Interviewer: How does a small helical binder cover exposed hydrophobic side chains while accommodating the charges around them? That is the problem on this anti-sigma factor antagonist from Phycisphaerae.

The target sequence is: MWNPFARKEREQDDAAVGSVEAGSSSRPRGHAEIAEVEHIGATAVITLTVTELTGVEAAERLTELLDQLAAAGSMNFILDVQNVQHMDSACLGTLVKSFRALDSIGGRIALVNADRSVQYLFKLTKLDRVFPICVDVMTALNVIERAATRAAG

The starting binder is: SDSRDEMKEIADDLKEEVKKLEKIVEKLASSSSSEEKEEAIEKLIKIINFLRNFRKELEKFLKKD

Modelled complex:
């Protein structure tokens, strides 16, 4: 069913910066947040509010957010990617870095609400072998809970 | 560590996947072309480049650990 040659093309190179300019070249003051965060115990539920996780600024913002949450005591991340249609390799690299940091302390990262293009991206990069892709937050919480119980046992 | 081993395995698998895709591009490029084949070749090249770039990201973490 899924076909990378289908009409929905979202592959991006490192050189692919979407638009050159869209009427304004200045950066807005008071940066738009890339995510909203809710805490459930030691798990941060991170709802990404952007449609694209691409470019150096997005990768830096994502890195800062994940590092801050880990430093504040979050052991697990649930990334709600319901709004995300595209990711580049730098942003995926940020997730790998965060996974390794959490894994070293027994923590986990799961994705939820991924559309088919994001699911395909994770399958293409084989990150679906590392990050559980769950239908919703409750399912992801159960997956994380079972992993923690086995580690404790 | 287990996570380092997993990332190394993923990087190795991506290397093999890129080689497979490159062979497909070579086969398509060597046959009689049409607009549809040219479009397919361009899409494959973009996928190859994305996987190469992501593999480079993985290799950064493997070197630093």
């Amino acid at each position: 069913m899924w076909n990378p040659f289908a009409r929905k093309e979202r592959e991006q190179d490192d050189a692919a910066v979407g638009s050159v300019e869209a009427g304004s070249s200045s950066r807005p003051r008071g940066h738009a947040e890339i995510a909203e965060v809710e805490h459930i115990g030691a798990t941060a539920v991170i709802t990404l509010t952007v449609t694209e996780l691409t470019g150096v600024e997005a990768a830096e913002r994502l890195t800062e957010l994940l590092d801050q949450l880990a430093a504040a005591g979050s052991m697990n991340f649930i990334l709600d990617v319901q709004n995300v249609q595209h990711m580049d390799s730098a942003c995926l690299g940020t997730l790998v870095k965060s996974f390794r940091a959490l894994d070293s302390i027994g923590g986990r990262i799961a994705l939820v609400n991924a559309d088919r293009s994001v699911q395909y991206l994770f399958k293409l990069t084989k990150l679906d072998r590392v990050f559980p892709i769950c239908v919703d937050v409750m399912t992801a919480l159960n997956v994380i809970e079972r992993a923690a119980t086995r580690a404790a046992g | 560590s287990d996570s380092r081993d997993e990332m190394k395995e993923i990087a190795d698998d991506l290397k093999e996947e890129v080689k497979k895709l490159e062979k497909i591009v070579e086969k398509l490029a060597s046959s009689s072309s049409s607009e549809e084949k040219e479009e397919a070749i361009e899409k494959l090249i973009k996928i190859i480049n994305f996987l190469r770039n992501f593999r480079k990201e993985l290799e950064k973490f493997l070197k630093k650990d």

Designer: The binder lays two helices across target residues that include L92, V96, F99 and L124, with K126 and R129 nearby. All structures and effects here come from computer prediction, not measurement. Each round is compared with the reference, the best design so far.

Interviewer: Round one pairs L14Q with F54L. What do the original residues touch?

Designer: L14 rests on target T125 and K126, and F54 on target L92, V96, T125 and L127. Predicted binding is weaker, with no reliable placement of the binder. Making one side chain polar and shrinking the other probably erodes the hydrophobic contact.

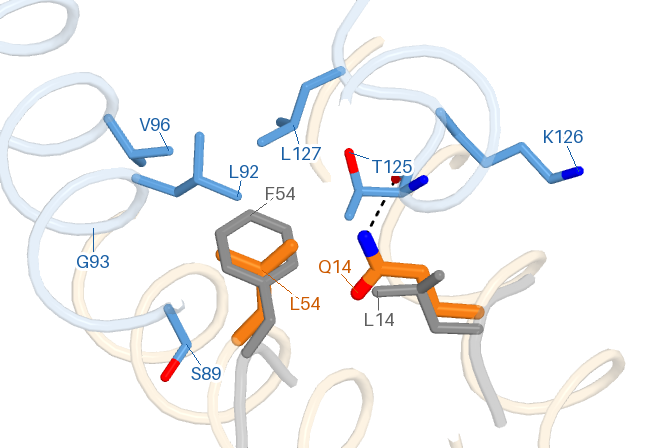
F54L and L14Q near target L92, V96, T125 and K126, with old side chains gray, new ones orange and target residues blue. Each close-up shows one of several predicted models, with close polar atoms joined by dashes; the description keeps to bonds found in a majority of the models.

Interviewer: What about N53F with F61Y?

Designer: N53 grazes target S89, while F61 lies against target V96, K97 and R100. The pair scores below the reference. The model cannot settle on a binding arrangement, so neither the added ring nor the added hydroxyl can be singled out.

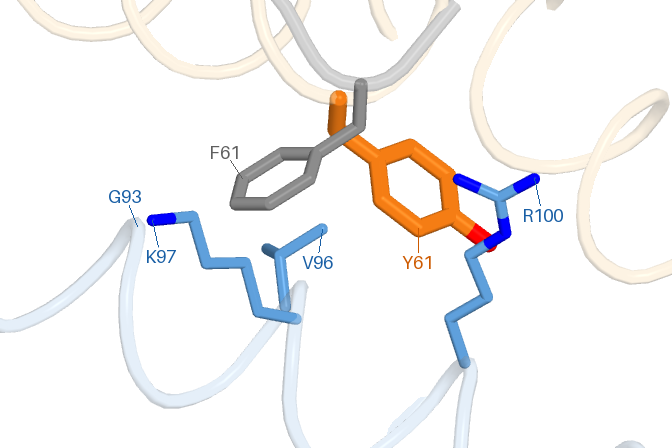
F61Y beside target V96, K97 and R100.

Interviewer: And I45A with L51P?

Designer: I45 has no lasting target contact, and L51 touches target L124. This variant is less likely to bind, by the model, and its position is uncertain. Proline lacks the backbone hydrogen that a helix needs, so it may distort the second helix.

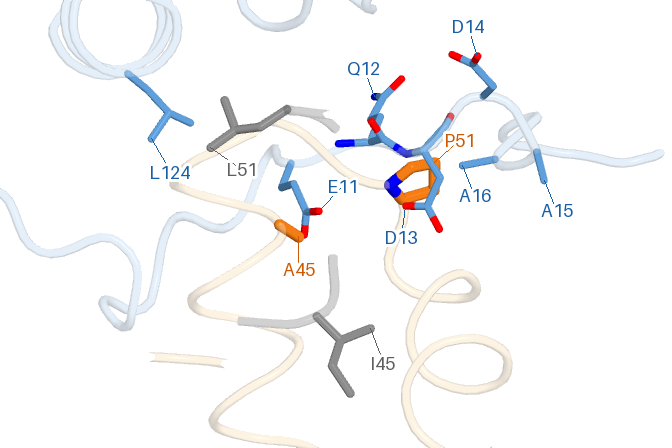
L51P and I45A, overlaid on the reference pose, with target L124 and E11 through A16.

Interviewer: Round four brings E6Y and M7K.

Designer: E6 brushes target F99 and V130, while M7 nestles against both and V96. Predicted affinity is lower, and no dependable complex emerges. Lysine plausibly puts a charge where the surface is oily, though tyrosine may contribute.

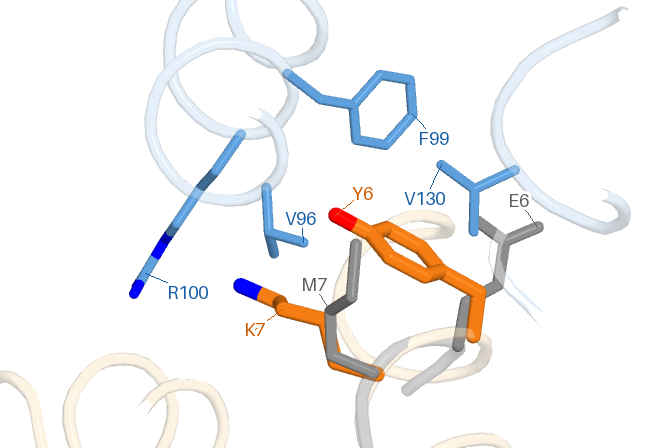
M7K and E6Y near target V96, F99 and V130.

Interviewer: How do E17D and K46M fare?

Designer: Neither E17 nor K46 touches the target consistently. Predicted binding is much stronger, and both mutations enter the reference. D17 forms a salt bridge with target K126, while M46 finds no stable partner. The shorter acid may position its charge better, but its effect is not isolated. Binder F50 loses target T125, and binder E57 loses target S89.

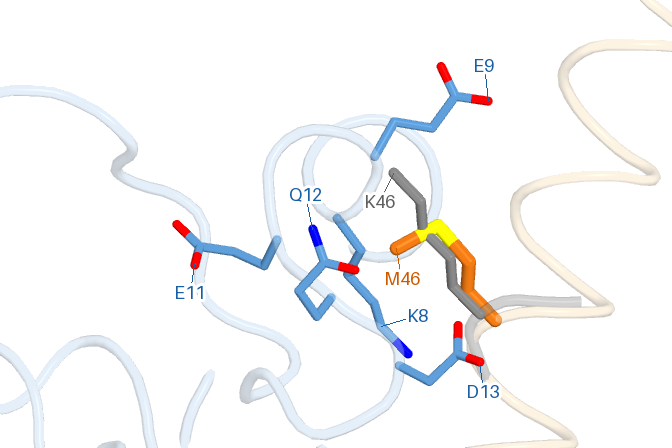
K46M with target K8, E9, E11, Q12 and D13.

Interviewer: Next are D13N and I47M.

Designer: In the new reference, D13 pairs with target R129 and I47 touches target F5. The change is computed to be strongly unfavorable, leaving no trustworthy pose. Asparagine cannot form the salt bridge, a likely cost, although methionine could also matter.

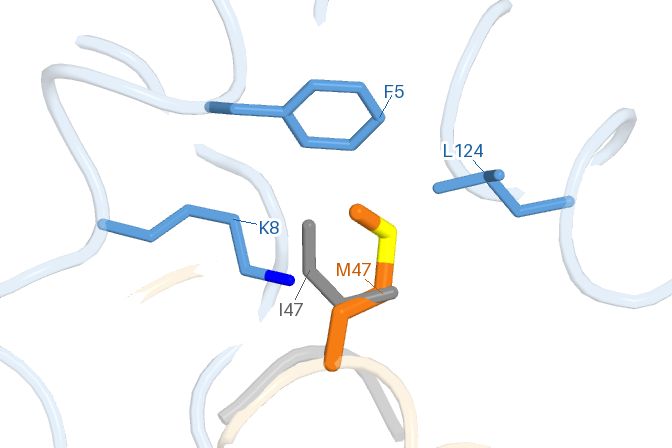
I47M, overlaid on the reference pose, with target F5, K8 and L124.

Interviewer: What happens with D13E and K20R?

Designer: D13 has that bridge to target R129, and K20 has no regular partner. Predicted affinity is higher, so both are kept. E13 retains the bridge and also lies against target K126, perhaps thanks to its extra methylene, while R20 stays unengaged. Binder E6 gains target V130, although binder I47 leaves target F5 and binder D65 loses its bridge to target R100.

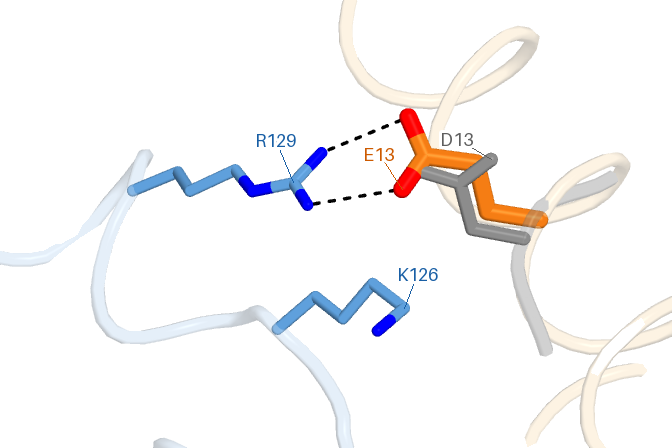
D13E beside target K126 and R129.

Interviewer: Round eight combines L14H and E57I.

Designer: L14 sits on target T125 and K126, and E57 now on target G93. The variant scores far below the reference. H14 hydrogen-bonds to the backbone of target T125 but loses K126, and I57 shifts to target S89. The new bond apparently cannot offset the altered packing.

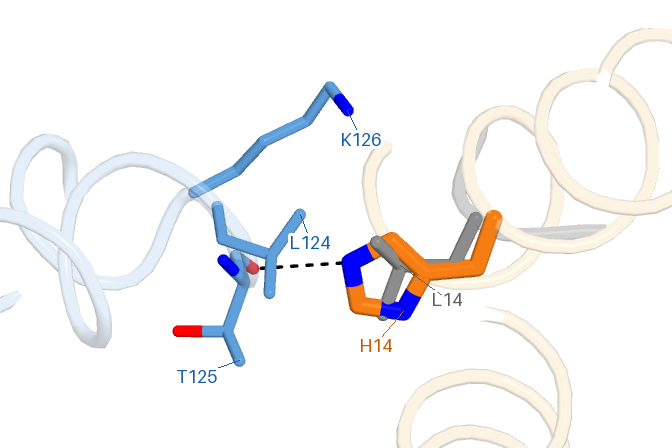
L14H beside target L124, T125 and K126.

Interviewer: And S1A with I47F?

Designer: S1 makes no sustained contact, while I47 leans on target L124. Predicted binding is much weaker. A1 remains free, and F47 touches target W2 as well as L124. However, binder L51 loses target L124 and binder E6 loses target V130, suggesting that the bulky ring nudges the binder out of place.

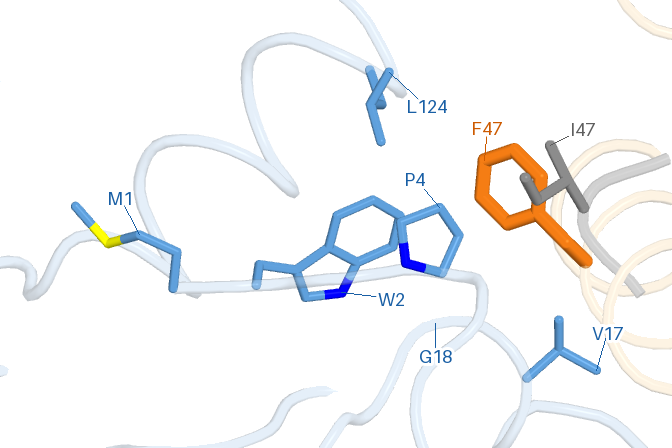
I47F with target W2, P4 and L124.

Interviewer: What comes of F54M and E57Q?

Designer: F54 spans target L92, V96, T125 and L127, and E57 meets target G93. By the model, this pair is far less likely to bind. M54 keeps those partners except V96, while Q57 stays on target G93. Methionine may fill the space less completely than a ring, though a charge is lost too.

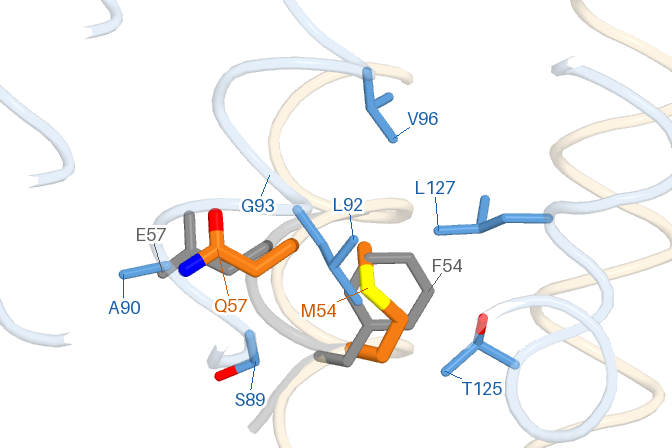
F54M and E57Q near target L92, G93, V96 and L127.

Interviewer: Then come E6F and E57K.

Designer: E6 contacts target V130, and E57 target G93. Predicted affinity is far lower. F6 keeps target V130, K57 moves to target S89 and A90, and binder E13 slips off target K126. Replacing two acids may be costly against a site with several basic residues, but the contacts do not establish that.

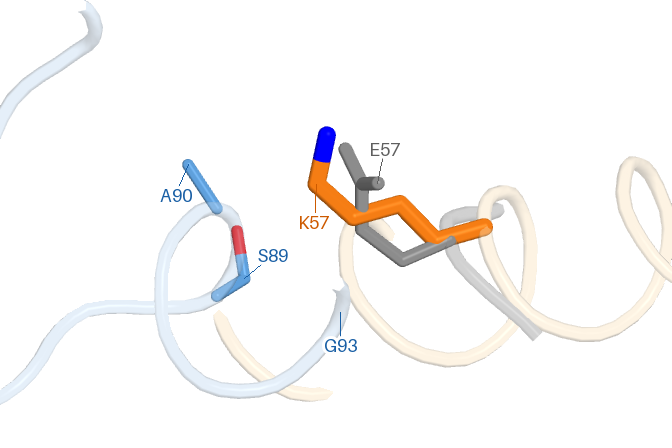
E57K near target S89, A90 and G93.

Interviewer: How about E6Q with I10T?

Designer: E6 lies on target V130, and I10 on target K126. Together the mutations are computed to be very unfavorable, and the binder has no clear placement. Threonine is smaller and more polar, so it may cover the hydrocarbon stem of that lysine poorly. Glutamine's share is unknown.

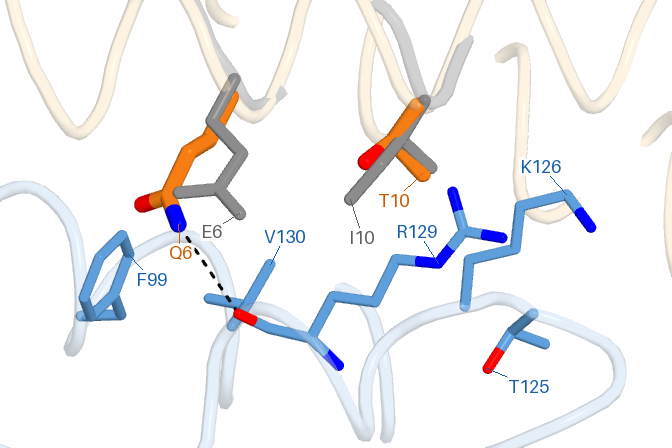
I10T and E6Q near target K126, R129 and V130.

Interviewer: Round thirteen joins M7I with F54L.

Designer: M7 touches target V96, F99 and V130, and F54 target L92, V96, T125 and L127. This scores below the reference. I7 trades target V130 for R100, and L54 loses target V96, as methionine does there. Binder L14 and L51 also shed contacts. Phenylalanine's reach seems useful, although position 54 never changes alone.

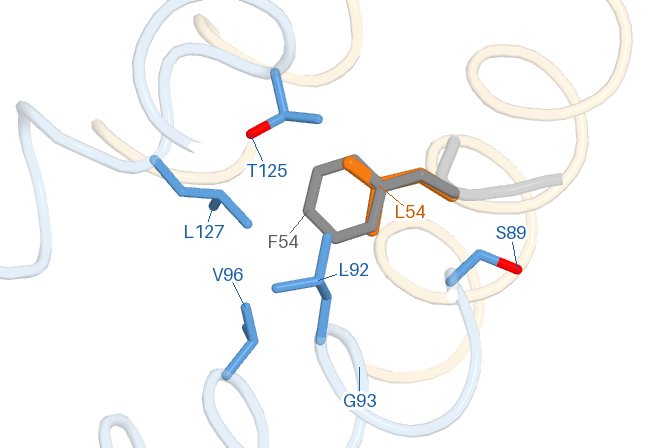
F54L near target L92, V96, T125 and L127.

Interviewer: What of L51I and E57D?

Designer: L51 rests against target L124, and E57 against target G93. Predicted binding is far weaker. I51 keeps its partner, but D57 only skims target S89, and binder L58 loses target V96. Binder E13 gains a bridge to target K126, evidently not enough. Shape may matter here, since both mutations preserve charge.

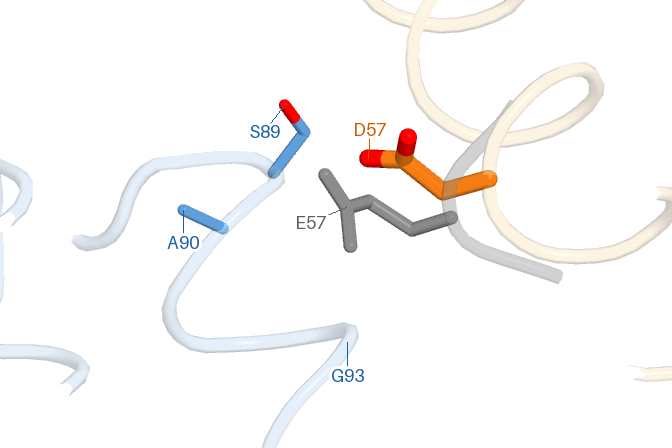
E57D near target S89, A90 and G93.

Interviewer: And S3L with I47A?

Designer: S3 touches target F99 and hydrogen-bonds to target D103, while I47 contacts target L124. The pair scores above the reference and is carried forward. L3 gives up the hydrogen bond but lies across target F99, R100 and D103, as binder M7 releases F99. A47 only grazes target Y120 and L124. Broader nonpolar coverage by leucine may help, as may less bulk at position 47.

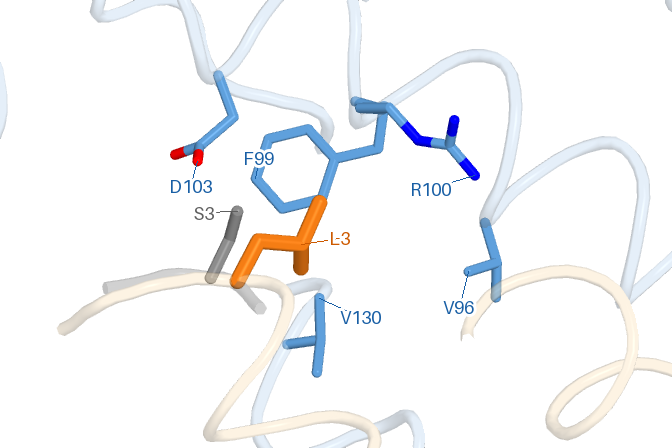
S3L beside target F99, R100 and D103.

Interviewer: What do E36D and K43N do?

Designer: Neither E36 nor K43 has a persistent target partner. Predicted affinity is essentially unchanged, and the reference stays. D36 brushes target M1, and N43 brushes target M1, W2, N3 and F5. Binder F50 loses target S89 and binder E57 loses target G93, so any gains at the target's N-terminus may be small or cancelled out.

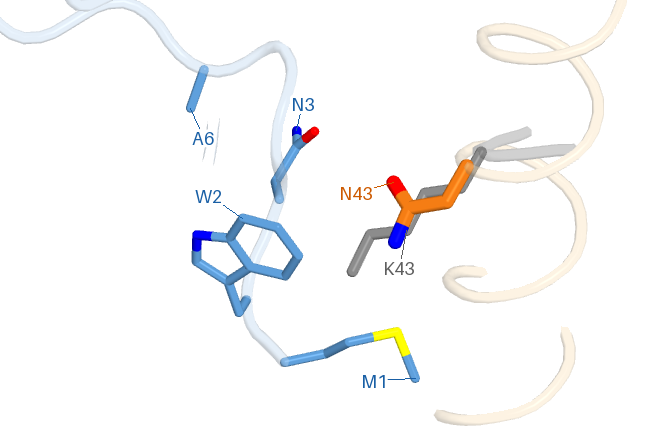
K43N near target M1, W2, N3 and A6.

Interviewer: Which design is best overall?

Designer: The one from round fifteen, carrying S3L, D13E, E17D, K20R, K46M and I47A. Its interface is confidently modelled, and its predicted binding is much stronger than the starting binder's.

Its sequence is: SDLRDEMKEIADELKEDVKRLEKIVEKLASSSSSEEKEEAIEKLIMAINFLRNFRKELEKFLKKD

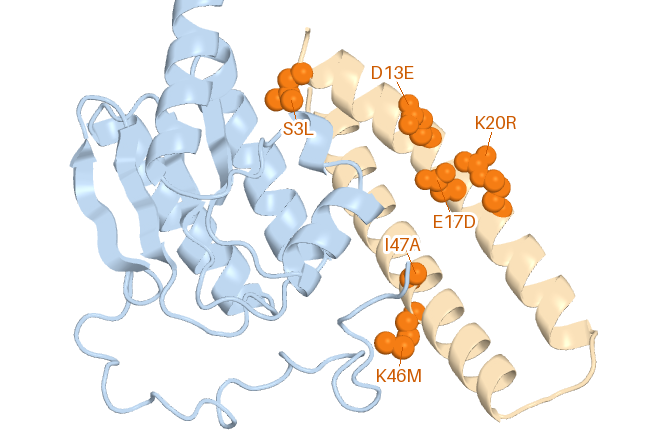
The final complex, with the target pale blue, the binder pale orange and side chains that differ from the start as orange spheres.

Interviewer: So what does this target want from a binder?

Designer: The predictions favor a hydrophobic center with acids at its edge. Binder F50, F54 and F61 lay aromatic rings across target L92, V96 and their neighbors. Binder L3, M7, I10, L14, L51 and L58 extend the nonpolar cover, reaching target F99, V130, L124 and the stem of K126. Acids at binder positions 13 and 17 pair with target R129 and K126. Glutamate is favored at binder position 57, beside target S89, A90 and G93, and alanine is sufficient at 47.

The predictions argue against polar replacements at binder positions 7, 10 and 14, a smaller side chain at 54, a ring at 47, proline within the helix, and loss of the acid at 13. Because the mutations come in pairs, each single-position preference remains an inference.